The target was a Bacteroidota N-acetyltransferase, or possibly one domain of it: MDTFPKLYTPRLILRKMDIDDVPSLVKYANNPKISDNIVNIPYPYREPDAAFRMSFIVQGFKNKNRYVFSIESKERKELIGEISLHFLDRHNNHLQLAYWIGEPFWGQGLVTEAAQAVIKFGFEQLGADLIYADCSRENIGSQKVLLKNGMQQQPVKGDLIMFRITKEEFHG

The starting design was a 64-residue minibinder: MKPDLTKAQVEAILSSLRRAKERGKKGRFYDPFGEDFEIRTPEDLDEAIAYFEDYLKKLEEEER

Structure prediction before any mutation:
Amino acid sequence: MDTFPKLYTPRLILRKMDIDDVPSLVKYANNPKISDNIVNIPYPYREPDAAFRMSFIVQGFKNKNRYVFSIESKERKELIGEISLHFLDRHNNHLQLAYWIGEPFWGQGLVTEAAQAVIKFGFEQLGADLIYADCSRENIGSQKVLLKNGMQQQPVKGDLIMFRITKEEFHG
Amino acid sequence: MKPDLTKAQVEAILSSLRRAKERGKKGRFYDPFGEDFEIRTPEDLDEAIAYFEDYLKKLEEEER
């Protein structure tokens, strides 16, 4: 795949990050309610952090290790969050799903909508055998997104809850 | 594959990890050019920071 994939949903465009996204990225990621749940999003979040994020995304796609989509709202015509798939181990075709969305957009089903498209992409285009995600026990909104996408909660280990869905479960 | 992290990139990673430590974060850290790792305890962050501090030291030695 030589071109970064673009995915469409009723309300969203999932696409490669562009330099023009930096103001929106800084605005929405600079929120401890978001950054405290994601190790790679520092707080305070500033323009140098966004510049590094762009290089991370470019390198991850070049190496075929990561697909980090900007979530663009069709209504607002701006980045409102990110959703990503990561190959953590190429030997087993398991992908980790991660996401965040700006606080003004919570509770509207937008991440559930984005995750549905990205999970389908992971299984159908990337050849995943399993997609999993984890989130904190306190992050009920994220847990609901994963459950609504048909992922099954696994036994709890520490402060994080793991969810997973197999290729067979997705197709079945 | 050989990841060629620049000094600036390693410094950005360290800055991010140190801010994560200040805030007591837990979760998965996505290493841009290596293996991702799980942060379950403050000691996991200390270990990650030490790894990238050593990386930075090696880059500085190569510049000499």

The site combined a target loop spanning I38 to P44, a helix bearing F52 and F56, and strands presenting R66, H86 and Q96. The binder laid its first helix across target P42 and F52, while its first strand made backbone hydrogen bonds to target N40 and R66. All structures and binding effects here were computed rather than measured, and may be mistaken. Each mutant was made from the best design so far, the incumbent.

## Mutant 1

M1Y, Y30H and P32W yielded a binder predicted to grip far less firmly than the starting design. Binder M1 had made no steady contact, but Y30, on the first strand, had nestled among target F56, R66 and H86, and loop residue P32 had rested on target F52 and F56. The mutant could not be placed reliably, so lost packing and crowding by tryptophan remained conjectures.

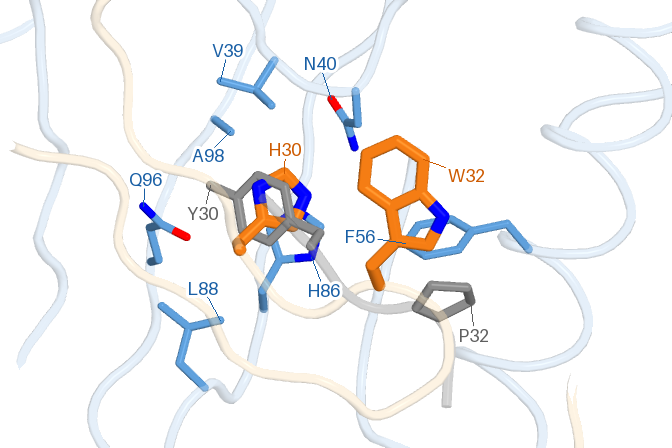
Y30H and P32W near target N40, F56 and H86, with old side chains gray, new ones orange and target residues blue. Each close-up shows one of several predicted models, with close polar atoms joined by dashes; the text counts only contacts that most of the models share.

## Mutant 2

R23H, P32I and D36E, set against the incumbent, were predicted to bind far worse. Binder R23, on the first helix, had formed a salt bridge with target D36, and the binder's own D36, on the second strand, another with target R66. No dependable arrangement emerged, although a short, mostly neutral histidine would be expected to weaken the first bridge.

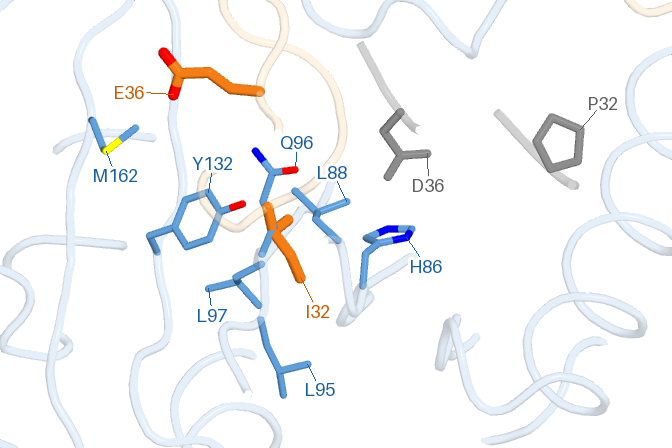
P32I and D36E, overlaid on the incumbent's pose, near target H86, L88 and Q96.

## Mutant 3

The computed effect of R23Y, F29R and D36T on binding was strongly negative. Both of those salt bridges lost their binder charges, and the first-strand ring that had covered target V39 and N40 became a charged chain. Any of these could have mattered, as the new geometry was unresolved.

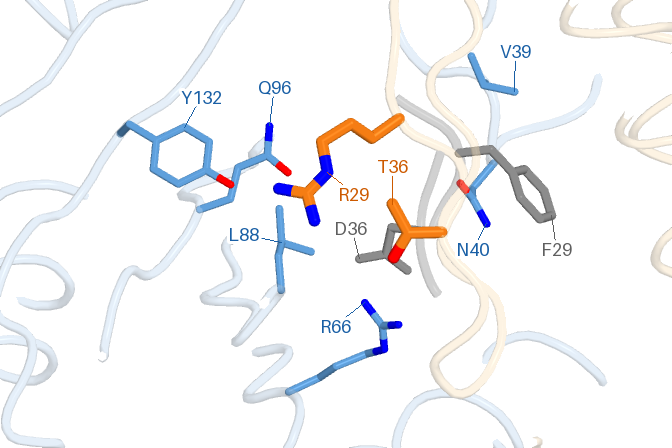
F29R and D36T, overlaid on the incumbent's pose, near target V39, N40 and R66.

## Mutant 4

R19T, R23A and Y30M rendered the modelled binder far less sticky toward the target. On the first helix, R19 had lain against target P42, hydrogen-bonded to the P44 backbone and paired with D49. The mutant had no trustworthy placement, but threonine and alanine offered neither the reach nor the charge of the arginines.

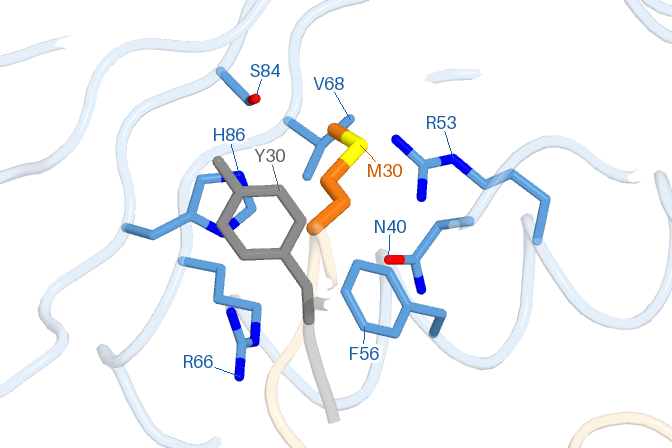
Y30M, overlaid on the incumbent's pose, near target F56, R66 and H86.

## Mutant 5

With Y30V, F33T and E38L, the binder's predicted hold was stronger, and this mutant became the incumbent. V30 kept the backbone hydrogen bond to target N40 and the packing against H86, while giving up tyrosine's wider contacts, including its hydrogen bond to target Q96. In the following loop, F33 had leaned on target Q59, whereas T33 only grazed N65.

On the second strand, L38 removed a negative charge from beside target D134 and met target L160. Relief of repulsion plausibly helped, though no replacement was isolated. Elsewhere, binder A8 took over from Q9 and I13 against target F52.

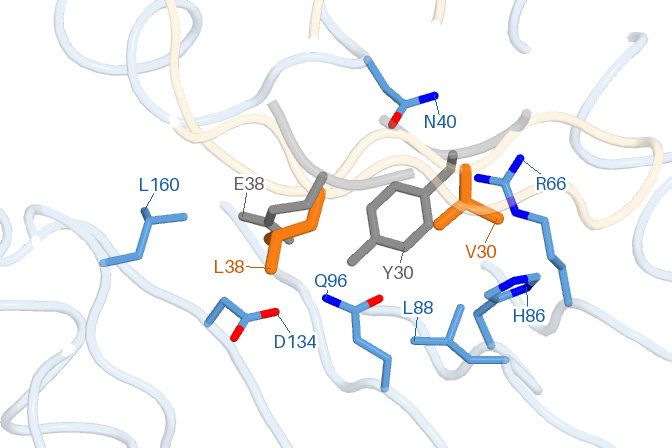
Y30V and E38L near target N40, H86, D134 and L160.

## Mutant 6

Benchmarked against the new incumbent, the R19E, G27N and R40I mutant ranked far lower for predicted binding. First-strand G27 had skimmed target V39, and binder loop residue R40 had hydrogen-bonded to the target K157 backbone. The complex was too uncertain to interpret, but reversing the charge at binder position 19 would be expected to repel target D49.

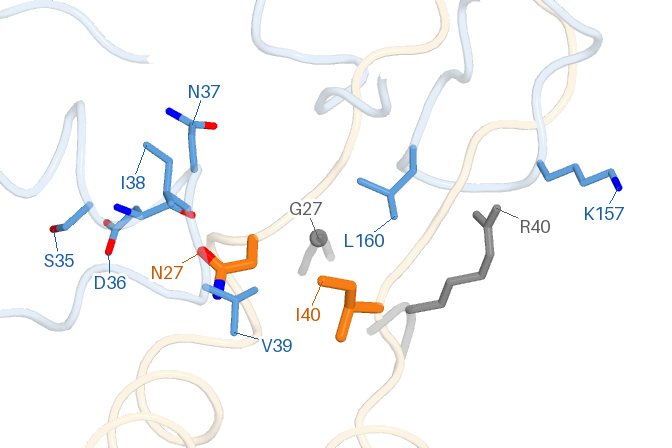
R40I and G27N, overlaid on the incumbent's pose, near target V39, K157 and L160.

## Mutant 7

A8F, G34A and L38A gave a binder expected to grip far less firmly than the incumbent. A8, on the first helix, had touched target F52, second-strand G34 had brushed target N65 and H86, and L38 had met target L160. Without a credible model, crowding, reduced backbone freedom and lost packing could not be told apart.

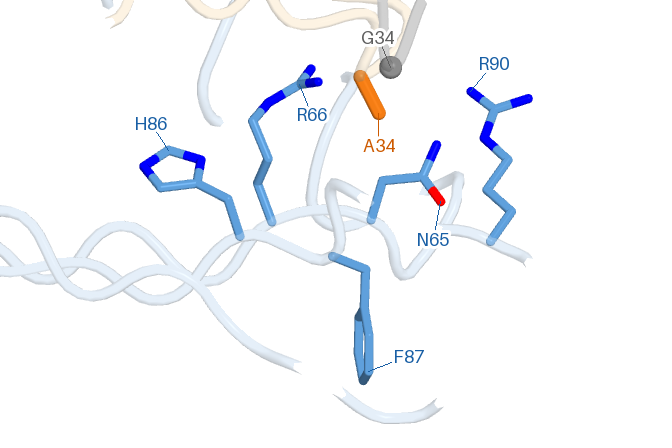
G34A near target N65, R66 and H86.

## Mutant 8

For A8M, K26R and G34P, the prediction was far worse than for the incumbent. Arginine preserved the charge with which binder loop residue K26 had paired with target D159. Methionine added bulk at position 8, and proline removed a backbone amide hydrogen, possibly disturbing the second strand. The resulting contacts could not be established.

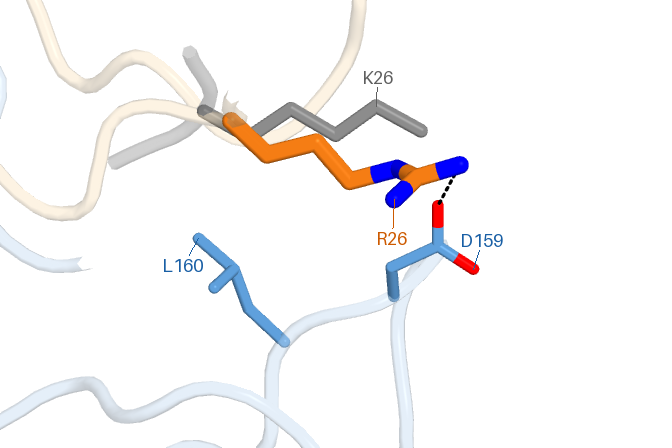
K26R near target D159 and L160.

## Mutant 9

The modelled effect of G34M, D36N and R40I on binding was negative. Binder M34 gained packing against target N65, F87 and L88, but N36 drew away from L88, and I40 lost arginine's hydrogen bond to the target K157 backbone. The added packing apparently did not repay what was given up.

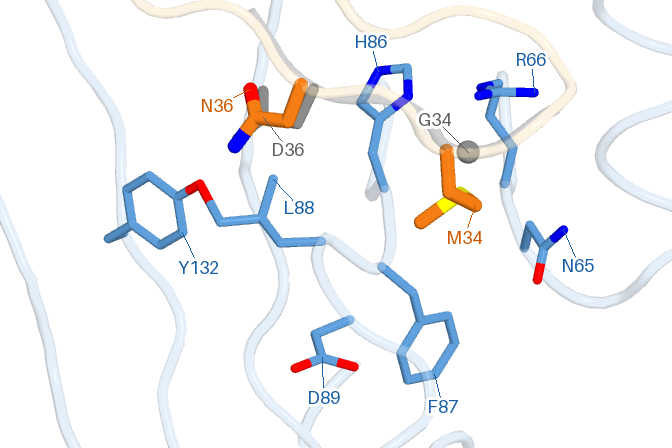
G34M and D36N near target N65, F87 and L88.

## Mutant 10

D4N left the binder about as sticky as the incumbent in the prediction, and was not retained. This loop residue hydrogen-bonded to target Q59 before and after. Since that was a backbone bond, the side-chain charge probably mattered little.

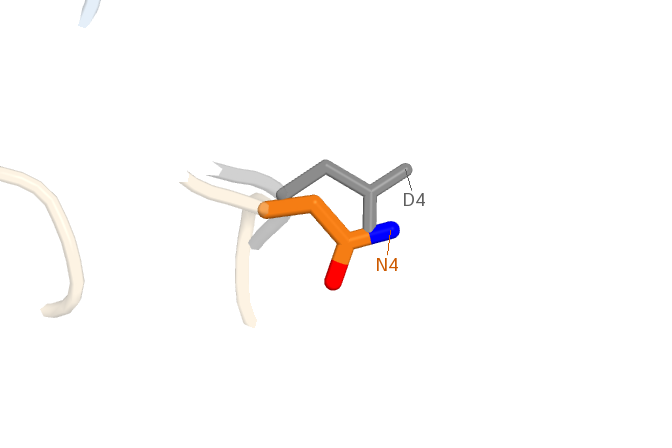
D4N, with no target residue near enough to be drawn.

## Mutant 11

In the S16I mutant, the computed hold was far stronger, making it the incumbent. Serine, on the first helix, had touched only target P42, whereas isoleucine reached N40, P42 and F52. A larger nonpolar side chain seemed to fill the space between the target's loop and helix. Binder Q9 and I13 also returned to target F52 as A8 left it, and V30 gained contact with target F56. Here the gain could be assigned to a single replacement.

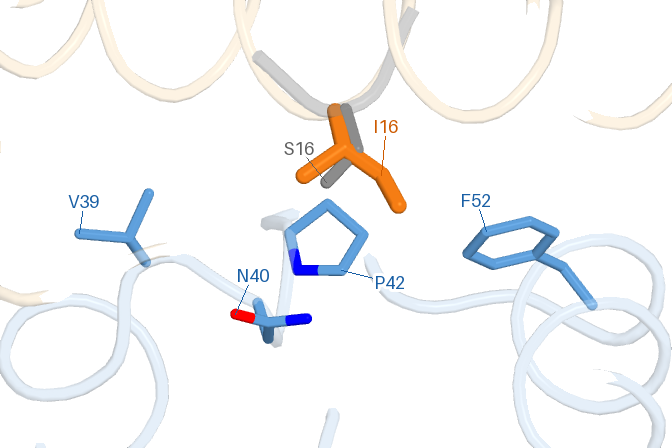
S16I near target N40, P42 and F52.

## Mutant 12

Compared with that incumbent, the R19P, D31M and P32I mutant ranked far lower for predicted binding. Binder D31 and P32, where the first strand entered a loop, had both made backbone hydrogen bonds to target R66. No clear binding mode was found. Proline at position 19 removed the partner of target D49 and may also have distorted the helix.

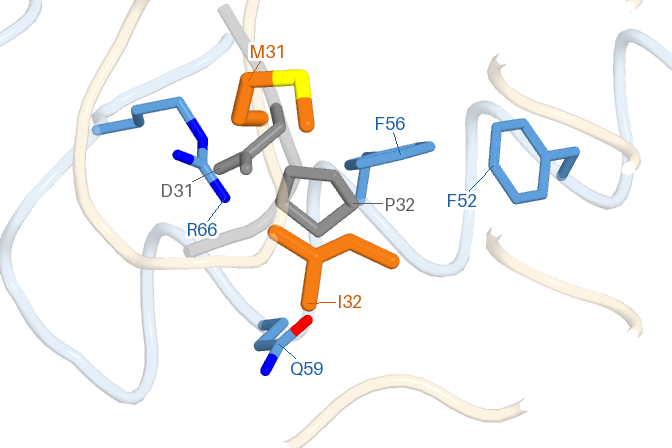
P32I and D31M near target F52, F56 and R66.

## Mutant 13

Q9L, R19V and G34L produced a binder predicted to grip far less firmly. Q9, on the first helix, had touched target F52 and hydrogen-bonded to Q59. Nonpolar side chains could reproduce neither that bond nor the salt bridge of binder R19, and position 34 lost its flexible glycine. With the mutant's placement in doubt, the cause stayed open.

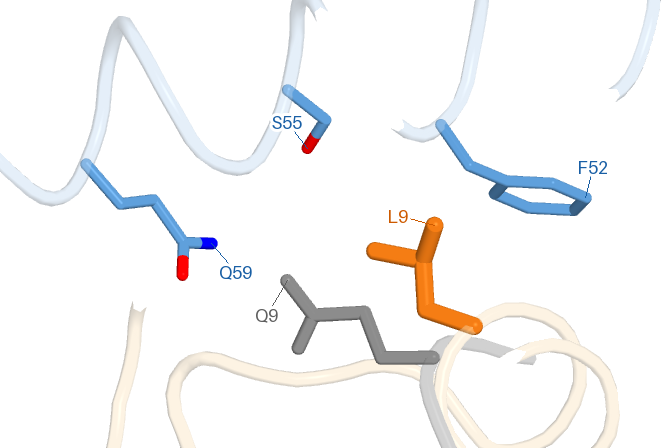
Q9L near target F52, S55 and Q59.

## Mutant 14

E62A was computed to be roughly equivalent to the incumbent, which stayed in place. Neither glutamate nor alanine at this position on the second helix made steady contact with the target.

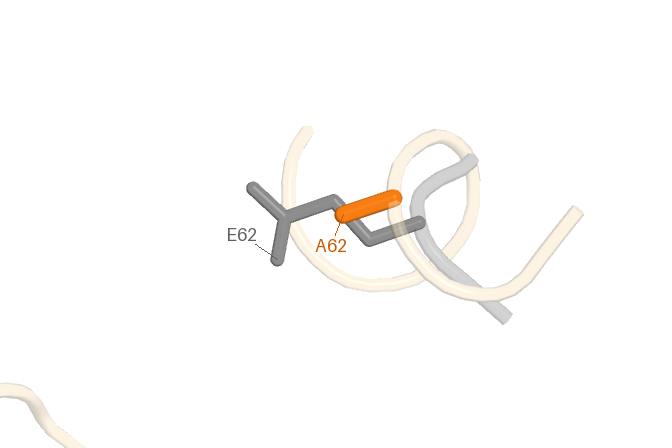
E62A, with no target residue close enough to appear.

## Mutant 15

The predicted effect of D36Y was about neutral, and it was not kept. Aspartate on the binder's second strand had only brushed target L88, while tyrosine settled against it. The extra contact apparently added little.

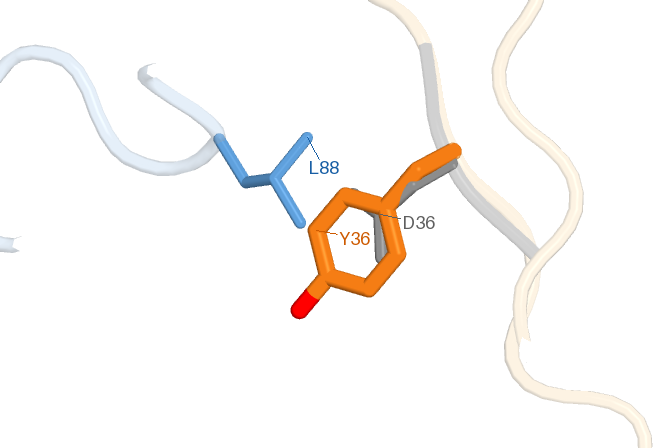
D36Y beside target L88.

## Mutant 16

V30E, D36V and E62A made the modelled binder stickier, and all were carried into a new incumbent. Binder V30 had lain against target F56, H86 and L88. E30 kept the F56 contact and the backbone bond to N40, and added a salt bridge to target R66 and a hydrogen bond to H86.

Binder V36 scarcely reached target L88, A62 stayed clear of the interface, and R40 lost its bond to the target K157 backbone. Glutamate's polar pairing was therefore the likeliest source of the gain, although it was not tested alone.

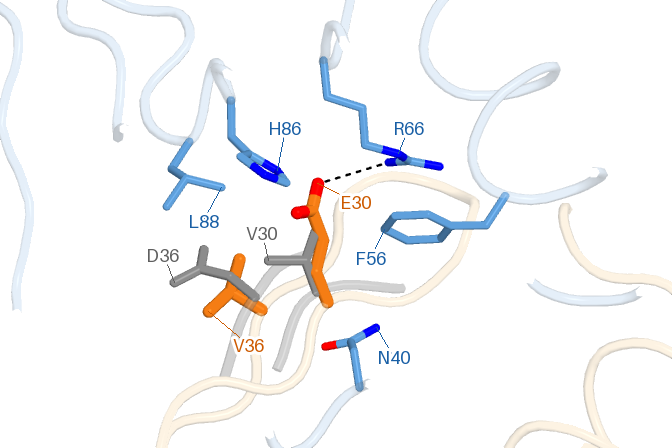
V30E and D36V near target F56, R66, H86 and L88.

## Mutant 17

The P32L mutant ranked about level with the incumbent for predicted binding, and was not adopted. Leucine preserved the loop's backbone bond to target R66 and extended its packing from F52 and F56 to S55 and Q59. Binder Q9 meanwhile lost its hydrogen bond to target Q59, perhaps offsetting the wider contact.

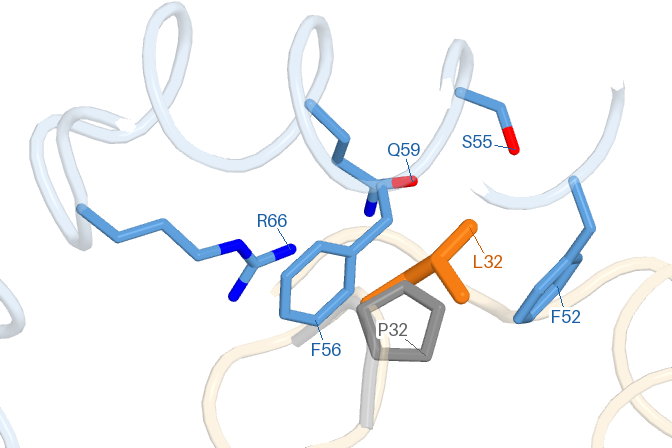
P32L near target F52, S55, F56 and Q59.

## Mutant 18

R23Y, F29Y and V36A yielded a binder expected to grip less firmly than the incumbent. Y23 still rested on target Y43 but lacked the salt bridge to target D36. Y29 kept phenylalanine's contacts with target V39 and N40, and A36 lost touch with target L88. Binder I16 and K25 also slipped off target N40 and V39, respectively. The missing bridge was a plausible cause among several.

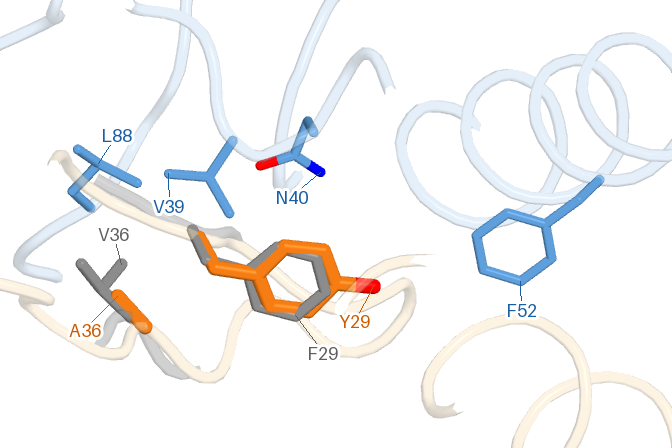
F29Y and V36A near target V39, N40 and L88.

## The final design

Mutant 16 was the best overall, and was predicted to bind far better than the starting design. It differed from the start by S16I, Y30E, F33T, D36V, E38L and E62A.

Its sequence was: MKPDLTKAQVEAILSILRRAKERGKKGRFEDPTGEVFLIRTPEDLDEAIAYFEDYLKKLEEAER

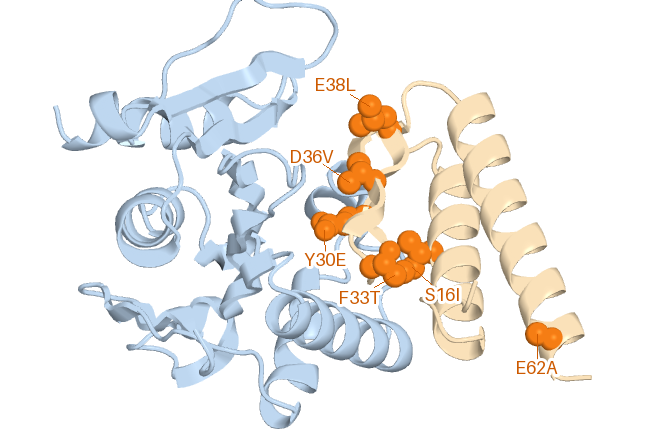
The final complex, with the target pale blue, the binder pale orange and side chains that differ from the start as orange spheres.

The predictions most clearly favored a branched nonpolar side chain at binder position 16, between target P42 and F52, with binder Q9, A12 and I13 also around F52. At position 30 they favored a backbone bond to target N40 and, apparently, a carboxylate facing target R66 and H86. An aromatic ring was unnecessary there. The best design also kept binder F29 over target V39 and N40, K25 bonded to the target backbone, and an uncharged residue at position 38.

Arginines at binder positions 19 and 23 appeared to suit target D49 and D36, and glycine seemed preferred at position 34. Every mutant that replaced one of these fared worse, so the predictions argued against disturbing them, although none was changed alone. They also gave little reason to add bulk merely for more contact: leucine at binder position 32 and tyrosine at 36 touched more of the target without improving predicted binding.